The binder covered a patch on an acyl-CoA thioesterase from Polycladospora coralii made up of two loops, the strands beside them and one face of a helix. The loops offered mostly small or nonpolar side chains, with positively charged residues nearby.

Target sequence: MSITDRGYLFPIQKRVEHIDTDASGVVHFARYPSLMESAILENLDAHAMGLHALERVGLSLVVVEVQVKYFAPSHFLDCLSIEVKVKRVQAARFFIEGFVYRVEQDKANTLLASGIFTFAVTQLQEGTPCALPKSIRETLKECMNDACSK

Starting binder sequence: SLEERFRRLGRRLVREVPEGEPEKLFERAAAEAEGMSESEKAMLIAEVIDGYEEIRGVPLSKAQQLRLIDRFDLSEFEREILLSLAEEADQ

In silico complex, binder last:
């Protein structure tokens, strides 16, 4: 589905795999940031802000901070839905929220974890930080408006 | 990291100047930028804009951002990036 057709950022579906869990089948806490990051990068890629698109203009994307909150456990074979939202766009960085839900049968999904990811843009060759380019800021603001119109 | 250094510098500049004296902040930022490349100057301006909002709880106005930008000797390329940011401050 096209991002412009959906008007919003799209969720990613994942099933908990055995390697993600401890001996009791409970998902290790460090897995949640990885799940959220994957969903964020998929959405950025769909908006031509993925790693390949940025490399073509001499830029790179870096995560400079992640803050995660944990609400409930998940277990082997649980079905997860990871949702993303553009939280804030600044002059030097932007903030994306991730939300990991367990998909439930016959009731509302359960929020398992949420995170705020802070991204910066750097020059690919030297690794030096950059002010956010206009095109990146415009794209992110469109995603904010579409995701949260009203 | 270099990104963290710029972030800390921008925030330090904002904290060192009383809230009612934005021109003093702009003066100090420009002085701090002596010897920086065009890209580094733009980054410092961006970090001052971001740090001001984070510390003061309100953004610099478009007019204030334009005055900050005008304190720096910038390439046309970097200046256009920063002017587009200032335009967004008014919406």
């Amino acid at each position: 589905m096209s991002i412009t057709d959906r008007g919003y950022l799209f969720p990613i579906q994942k099933r908990v795999e055995h390697i993600d869990t401890d001996a009791s089948g409970v998902v290790h806490f460090a897995r949640y940031p990885s799940l959220m990051e994957s969903a964020i990068l998929e959405n950025l890629d769909a908006h031509a802000m993925g790693l390949h698109a940025l490399e073509r203009v001499g830029l790179s994307l870096v995560v400079v901070e992640v803050q995660v909150k944990y609400f409930a456990p998940s277990h082997f074979l649980d079905c997860l839905s990871i949702e993303v939202k553009v939280k804030r766009v600044q002059a030097a960085r932007f903030f994306i929220e991730g939300f990991v839900y367990r998909v439930e049968q016959d009731k509302a999904n359960t929020l398992l974890a949420s995170g705020i990811f802070t991204f910066a843009v750097t020059q690919l060759q030297e690794g030096t930080p950059c002010a956010l380019p206009k095109s990146i800021r415009e794209t992110l603001k469109e995603c904010m408006n579409d995701a949260c119109s009203k | 990291s270099l990104e963290e250094r710029f972030r800390r510098l921008g925030r330090r500049l904002v904290r060192e100047v009383p809230e009612g004296e934005p021109e003093k902040l702009f003066e100090r930022a420009a002085a701090e930028a002596e010897g920086m490349s065009e890209s580094e100057k733009a980054m410092l301006i961006a970090e001052v804009i971001d740090g001001y909002e984070e510390i003061r709880g309100v953004p610099l106005s478009k007019a204030q951002q334009l005055r900050l930008i005008d304190r720096f000797d910038l390439s046309e390329f970097e200046r256009e990036i920063l002017l587009s940011l200032a335009e967004e401050a008014d919406q």

Nothing here was measured: every structure and every effect on binding was predicted. In the starting model, binder helix 1 lay against target Pro129, helix 3 crossed the target loop from Gln90 to Arg93, and helix 5 met target Lys134, Arg137 and Lys141. Each mutant was made from, and compared with, the best design so far, called the incumbent. Edits always refer to binder residues.

## Mutant 1: Arg7Met and Ala46Arg

With Arg7Met and Ala46Arg together, predicted affinity fell sharply. Binder Arg7, in helix 1, had rested against the like-charged target Arg93, while Ala46, in helix 3, touched target Ala91, Ala92 and Ala131. The mutant could not be placed reliably. Arginine may have been too bulky among those alanines, although neither edit was tested alone.

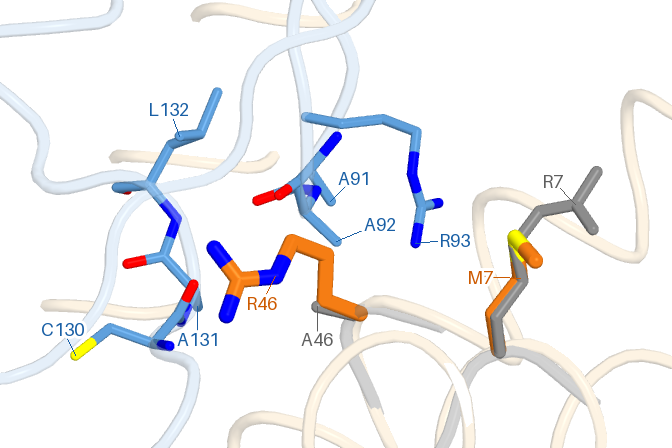
Ala46Arg and Arg7Met overlaid on the incumbent's pose near target Ala91, Ala92, Arg93 and Ala131, with old side chains gray, new ones orange and target residues blue. Throughout, dashed lines are the polar contacts of just the one model drawn; some don't hold up in repeat predictions, and the text doesn't count them.

## Mutant 2: Ser39Leu

Ser39Leu was strongly disfavored by the calculation. The serine, in helix 3, had only grazed target Gln123 and Pro129. The leucine mutant had no dependable binding geometry, and the contacts offered no explanation.

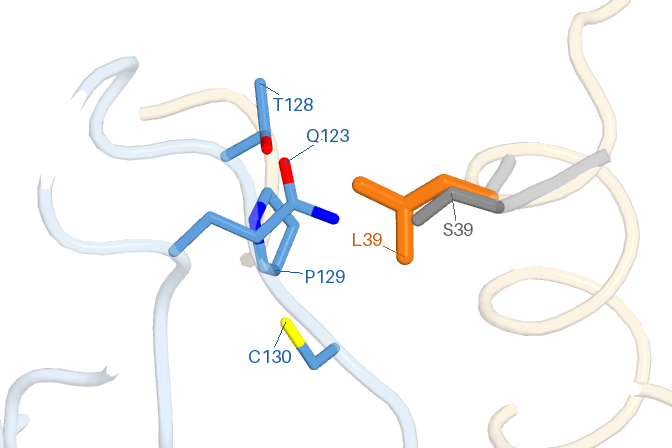
Ser39Leu overlaid on the incumbent's pose beside target Gln123, Thr128, Pro129 and Cys130.

## Mutant 3: Leu2Glu

Computed binding went down with Leu2Glu. At the start of helix 1, leucine had covered target Thr128 and Pro129, whereas glutamate reached only the proline. Binder Glu3 and Asp50 lost their salt bridges to target Arg93, though Glu3 gained a backbone hydrogen bond with it. A negative charge may have suited this spot poorly.

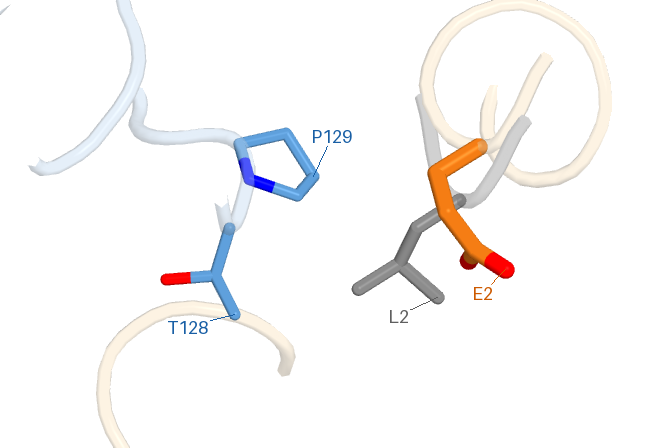
Leu2Glu beside target Thr128 and Pro129.

## Mutant 4: Ala46Gly

Ala46Gly made the binder far less likely to bind, by the model. The edit removed the methyl group nestled among target Ala91, Ala92 and Ala131, and no trustworthy pose remained. Glycine probably left a gap and may also have loosened helix 3.

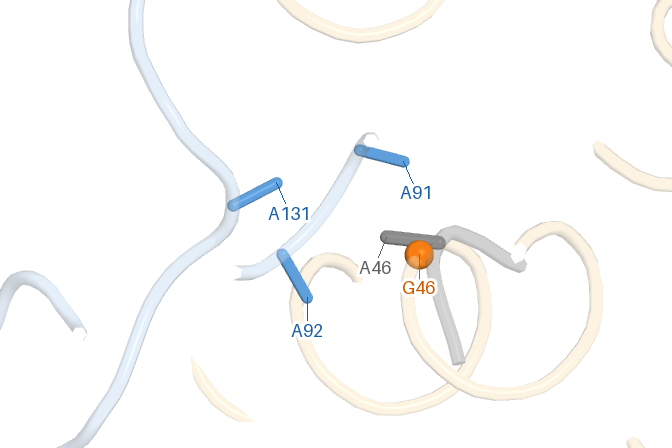
Ala46Gly near target Ala91, Ala92 and Ala131.

## Mutant 5: Ala46Ser

Ala46Ser also brought a steep fall in predicted affinity, leaving the binder's placement uncertain. Serine is only slightly larger than alanine, but its hydroxyl is costly to bury without a partner. The site among the target alanines appeared to need a group both small and nonpolar.

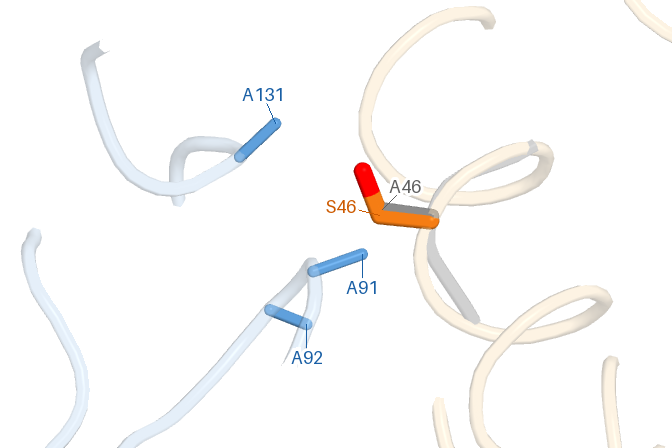
Ala46Ser overlaid on the incumbent's pose near target Ala91, Ala92 and Ala131.

## Mutant 6: Arg7Glu

The calculation disfavored Arg7Glu. Glutamate removed the like-charge pairing with target Arg93 and still touched that residue, but formed no salt bridge. Elsewhere, binder Glu54 paired with target Arg88, and binder Leu2 lost touch with target Thr128. These shifts did not clearly explain why an apparently complementary charge fared worse.

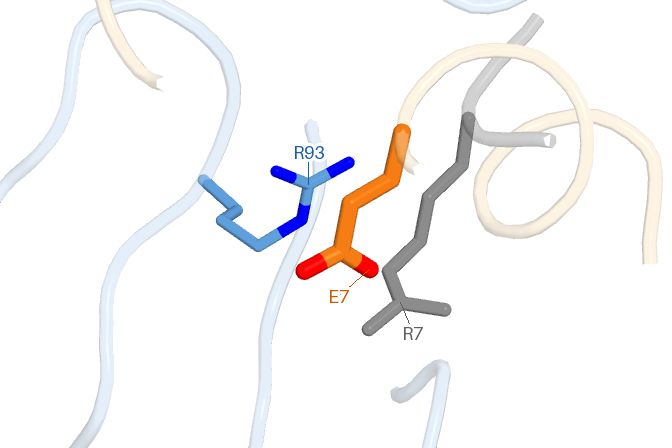
Arg7Glu beside target Arg93.

## Mutant 7: Phe6Ile and Ser84Gln

Combining Phe6Ile with Ser84Gln lowered predicted affinity. In helix 1, phenylalanine had lain against target Pro129, but isoleucine made no lasting contact. In helix 5, glutamine touched target Lys134 as serine had. Among other shifts, binder Ile81 gained contact with target Ala131 while Ala46 lost it. Aromatic rings pack well against proline, so losing the ring was a plausible cause, though not an isolated one.

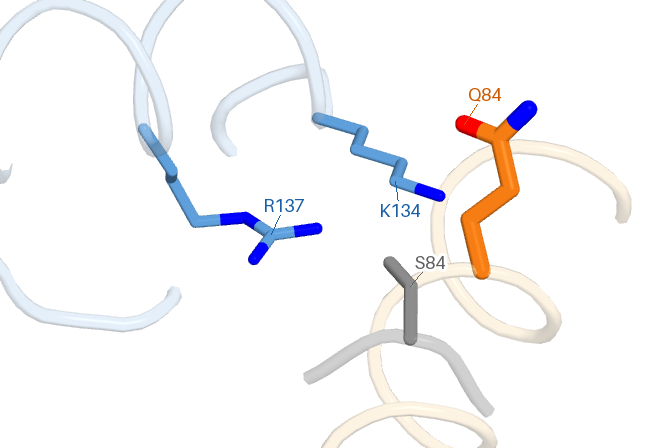
Ser84Gln beside target Lys134 and Arg137.

## Mutant 8: Ala42Ile

Computed binding dropped steeply with Ala42Ile. The alanine, in helix 3, had just brushed target Ala131, and the mutant yielded no reliable complex. The light contact evidently did not mean there was room for a branched side chain.

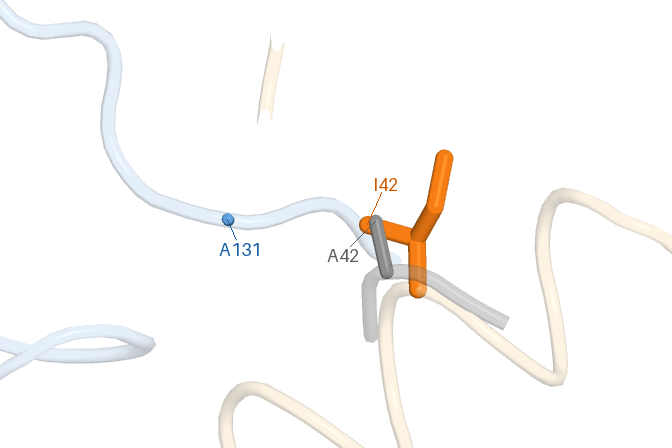
Ala42Ile near target Ala131.

## Mutant 9: Leu2Lys

Leu2Lys left predicted affinity about level, and the incumbent was retained. Like glutamate, lysine touched only target Pro129, and the same salt bridges to target Arg93 disappeared, so those losses alone seemed insufficient to explain mutant 3. Lysine's longer hydrocarbon stretch, or a new contact between binder Glu40 and target Thr128, may have compensated.

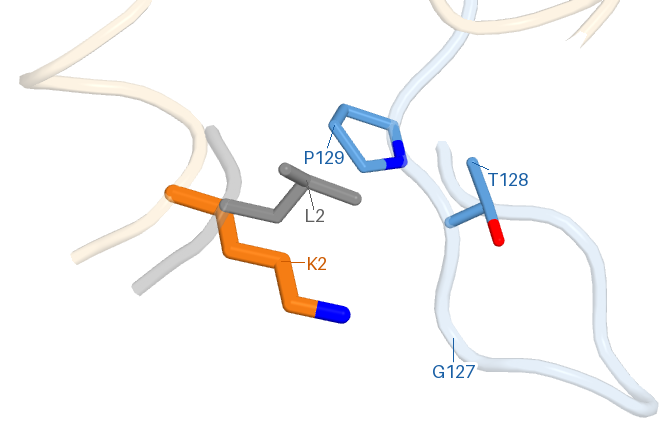
Leu2Lys beside target Gly127, Thr128 and Pro129.

## Mutant 10: Leu85Val

Predicted affinity rose with Leu85Val, and this mutant became the incumbent. Valine, in helix 5, lay against target Ala91 and Arg137 just as leucine had. The shorter side chain may have fitted more comfortably, but the unchanged contacts did not reveal the reason.

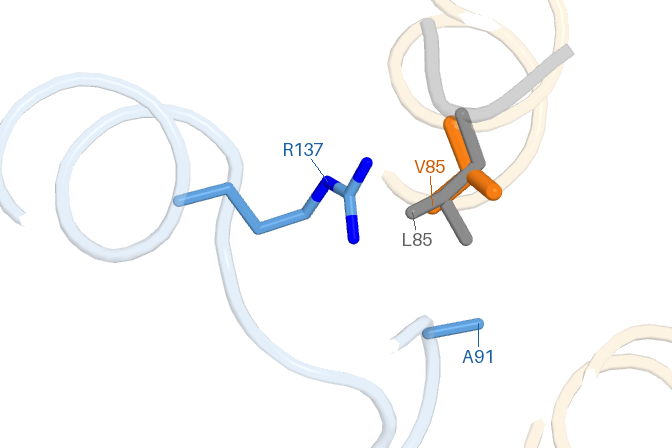
Leu85Val beside target Ala91 and Arg137.

## Mutant 11: Glu3Val

Glu3Val was favored by the calculation and was carried forward with Val85. Glutamate, in helix 1, had touched target Val64 and Pro129 and formed a salt bridge with Arg93. Valine gave up the bridge, kept the nonpolar contacts and added target Ala120. Contact with target Thr128 passed from binder Leu2 to Glu40. Covering this hydrophobic patch was apparently worth more than the ion pair.

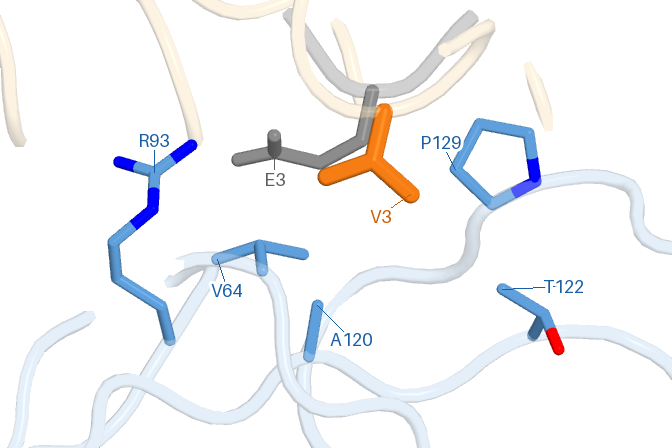
Glu3Val among target Val64, Arg93, Ala120, Thr122 and Pro129.

## Mutant 12: Val85Trp

With Val85Trp the binder was less likely to bind, by the model. Tryptophan kept valine's contacts with target Ala91 and Arg137 and extended to Val89, Gln90 and Lys141. The wider reach did not help, and the order of valine, leucine and tryptophan was consistent with a preference for a compact side chain.

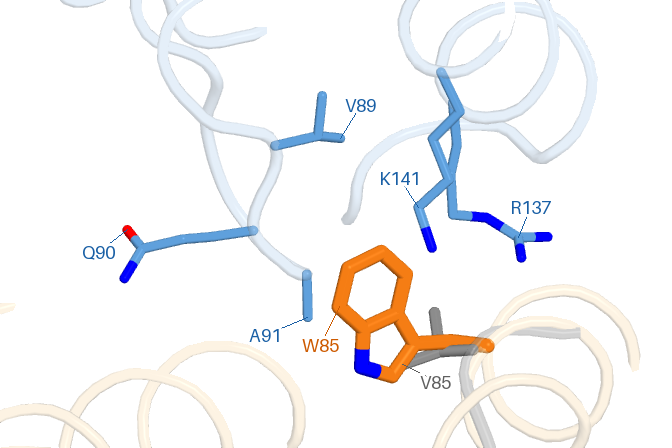
Val85Trp among target Val89, Gln90, Ala91, Arg137 and Lys141.

## Mutant 13: Ala42Val

Ala42Val sent computed binding down sharply. Valine, like alanine, hardly met target Ala131, but its neighbors suffered. Binder Ser39 lost the hydrogen bond it made in the incumbent to the backbone of target Pro129, Glu40 left target Thr128, and Met43 left target Ala92. As with isoleucine, added bulk probably disturbed the seating of helix 3.

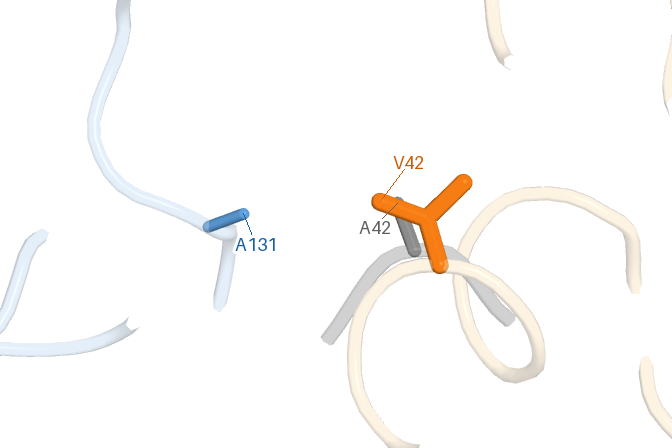
Ala42Val near target Ala131.

## Mutant 14: Leu2Met and Arg7Asn

The calculation was indifferent to Leu2Met paired with Arg7Asn, and neither was kept. Methionine took over leucine's contact with target Pro129, and asparagine touched target Arg93 without arginine's positive charge. Unless the edits offset each other, that like-charge pairing had cost little.

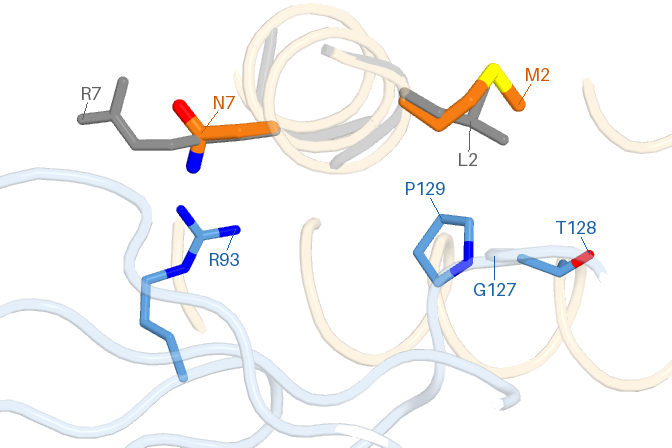
Leu2Met and Arg7Asn beside target Arg93, Thr128 and Pro129.

## Mutant 15: Phe6His and Ala46Leu

Predicted affinity fell a long way with Phe6His and Ala46Leu. Histidine retained little of phenylalanine's contact with target Pro129. Leucine touched target Ala91 and Ala131 but no longer Ala92, and binder Ser39, Glu40 and Met43 lost the same contacts as in mutant 13. Crowding under helix 3 seemed likely, though the histidine may have shared the cost.

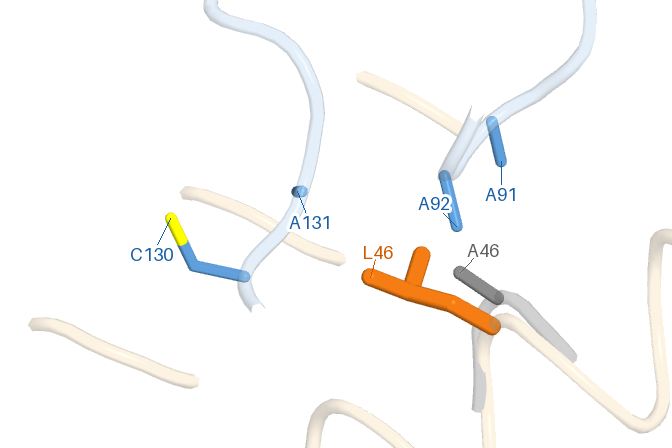
Ala46Leu near target Ala91, Ala92, Cys130 and Ala131.

## Mutant 16: Asp50Thr

Asp50Thr was heavily disfavored by the calculation. The aspartate, in helix 3, had touched target Gln90 and Ala91 and hydrogen-bonded to the backbone of Ala91 and Ala92. Threonine kept only the Gln90 contact, and binder Ala46 and Glu47 both parted from target Ala92. A carboxylate is well suited to accepting bonds from backbone amides, and this one probably anchored the helix to the loop.

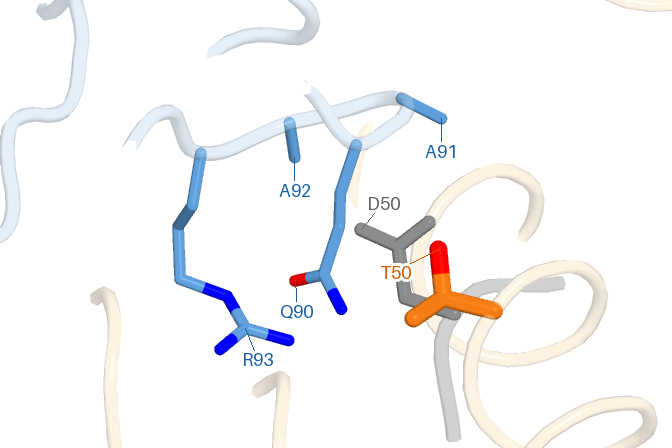
Asp50Thr beside target Gln90, Ala91, Ala92 and Arg93.

## Mutant 17: Ser39Leu and Glu54Asp

Computed binding went up with Ser39Leu and Glu54Asp, both in helix 3, and the pair entered the incumbent. Leucine traded serine's hydrogen bond to the target Pro129 backbone for packing against Gln123, Thr128 and Cys130, while binder Glu40 left Thr128. Aspartate kept glutamate's hydrogen bond to target Gln90 and added a salt bridge to Arg88. Neither edit could be credited alone. Because Ser39Leu had fared so poorly in mutant 2, its effect seemed to depend on context, which now included Val3, Asp54 and Val85.

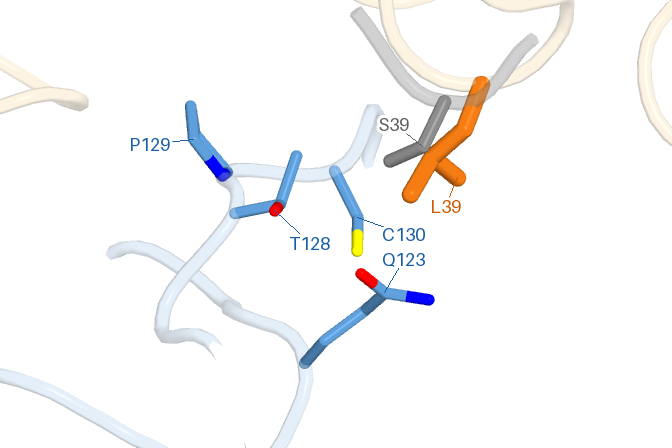
Ser39Leu among target Gln123, Thr128, Pro129 and Cys130.

## Mutant 18: Glu40Leu

After Glu40Leu the binder was about as likely to bind as before, by the model, and the edit was not adopted. Glutamate, in helix 3, had skimmed target Thr128, whereas leucine settled against Thr128 and Pro129. The extra contact may have added little because other binder residues already covered that loop.

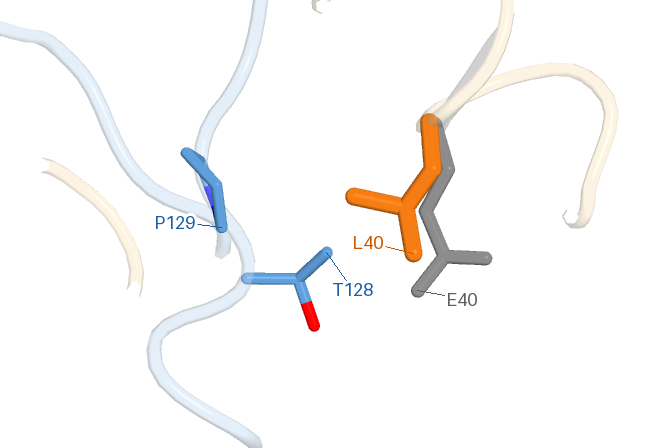
Glu40Leu beside target Thr128 and Pro129.

## Final design and target preferences

The best design was mutant 17, which carried Glu3Val, Ser39Leu, Glu54Asp and Leu85Val. Its predicted affinity was far above that of the starting binder, and its interface was modelled with confidence.

Final binder sequence: SLVERFRRLGRRLVREVPEGEPEKLFERAAAEAEGMSELEKAMLIAEVIDGYEDIRGVPLSKAQQLRLIDRFDLSEFEREILLSVAEEADQ

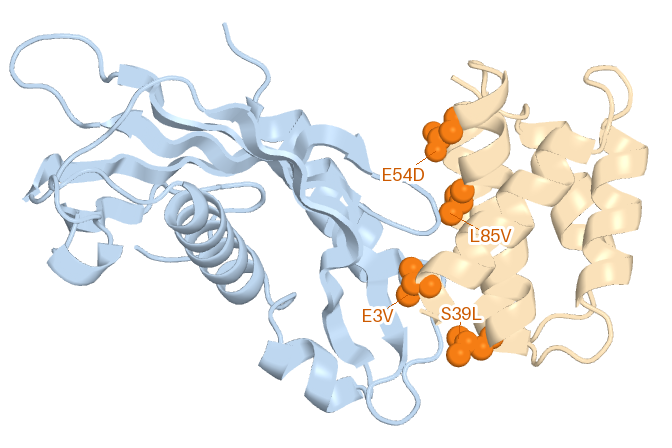
The final complex, with the target pale blue, the binder pale orange and side chains that differ from the start shown as orange spheres.

The predictions favored a close fit of binder helix 3 to the target loops: alanine at positions 42 and 46, and aspartate at 50 to bond with the backbone of target Ala91 and Ala92. Around target Pro129 they favored nonpolar cover from binder Val3, the untested Met43 and probably Phe6. Leucine at 39 was favored only alongside the other retained edits, and compact valine was preferred at 85.

Acidic binder residues met the surrounding positive charges in the final model: Glu47 and Asp50 paired with target Arg93, Glu53 and Asp54 with Arg88, Glu80 with Lys134, and Glu88 with Arg137 and Lys141. Most of these pairs were not tested individually.

The calculation argued against added bulk at binder positions 42, 46 and 85, glycine or serine at 46, threonine at 50, and glutamate at 2 or 7. Overall, it favored side chains that fitted closely over those that merely added contacts or an opposite charge.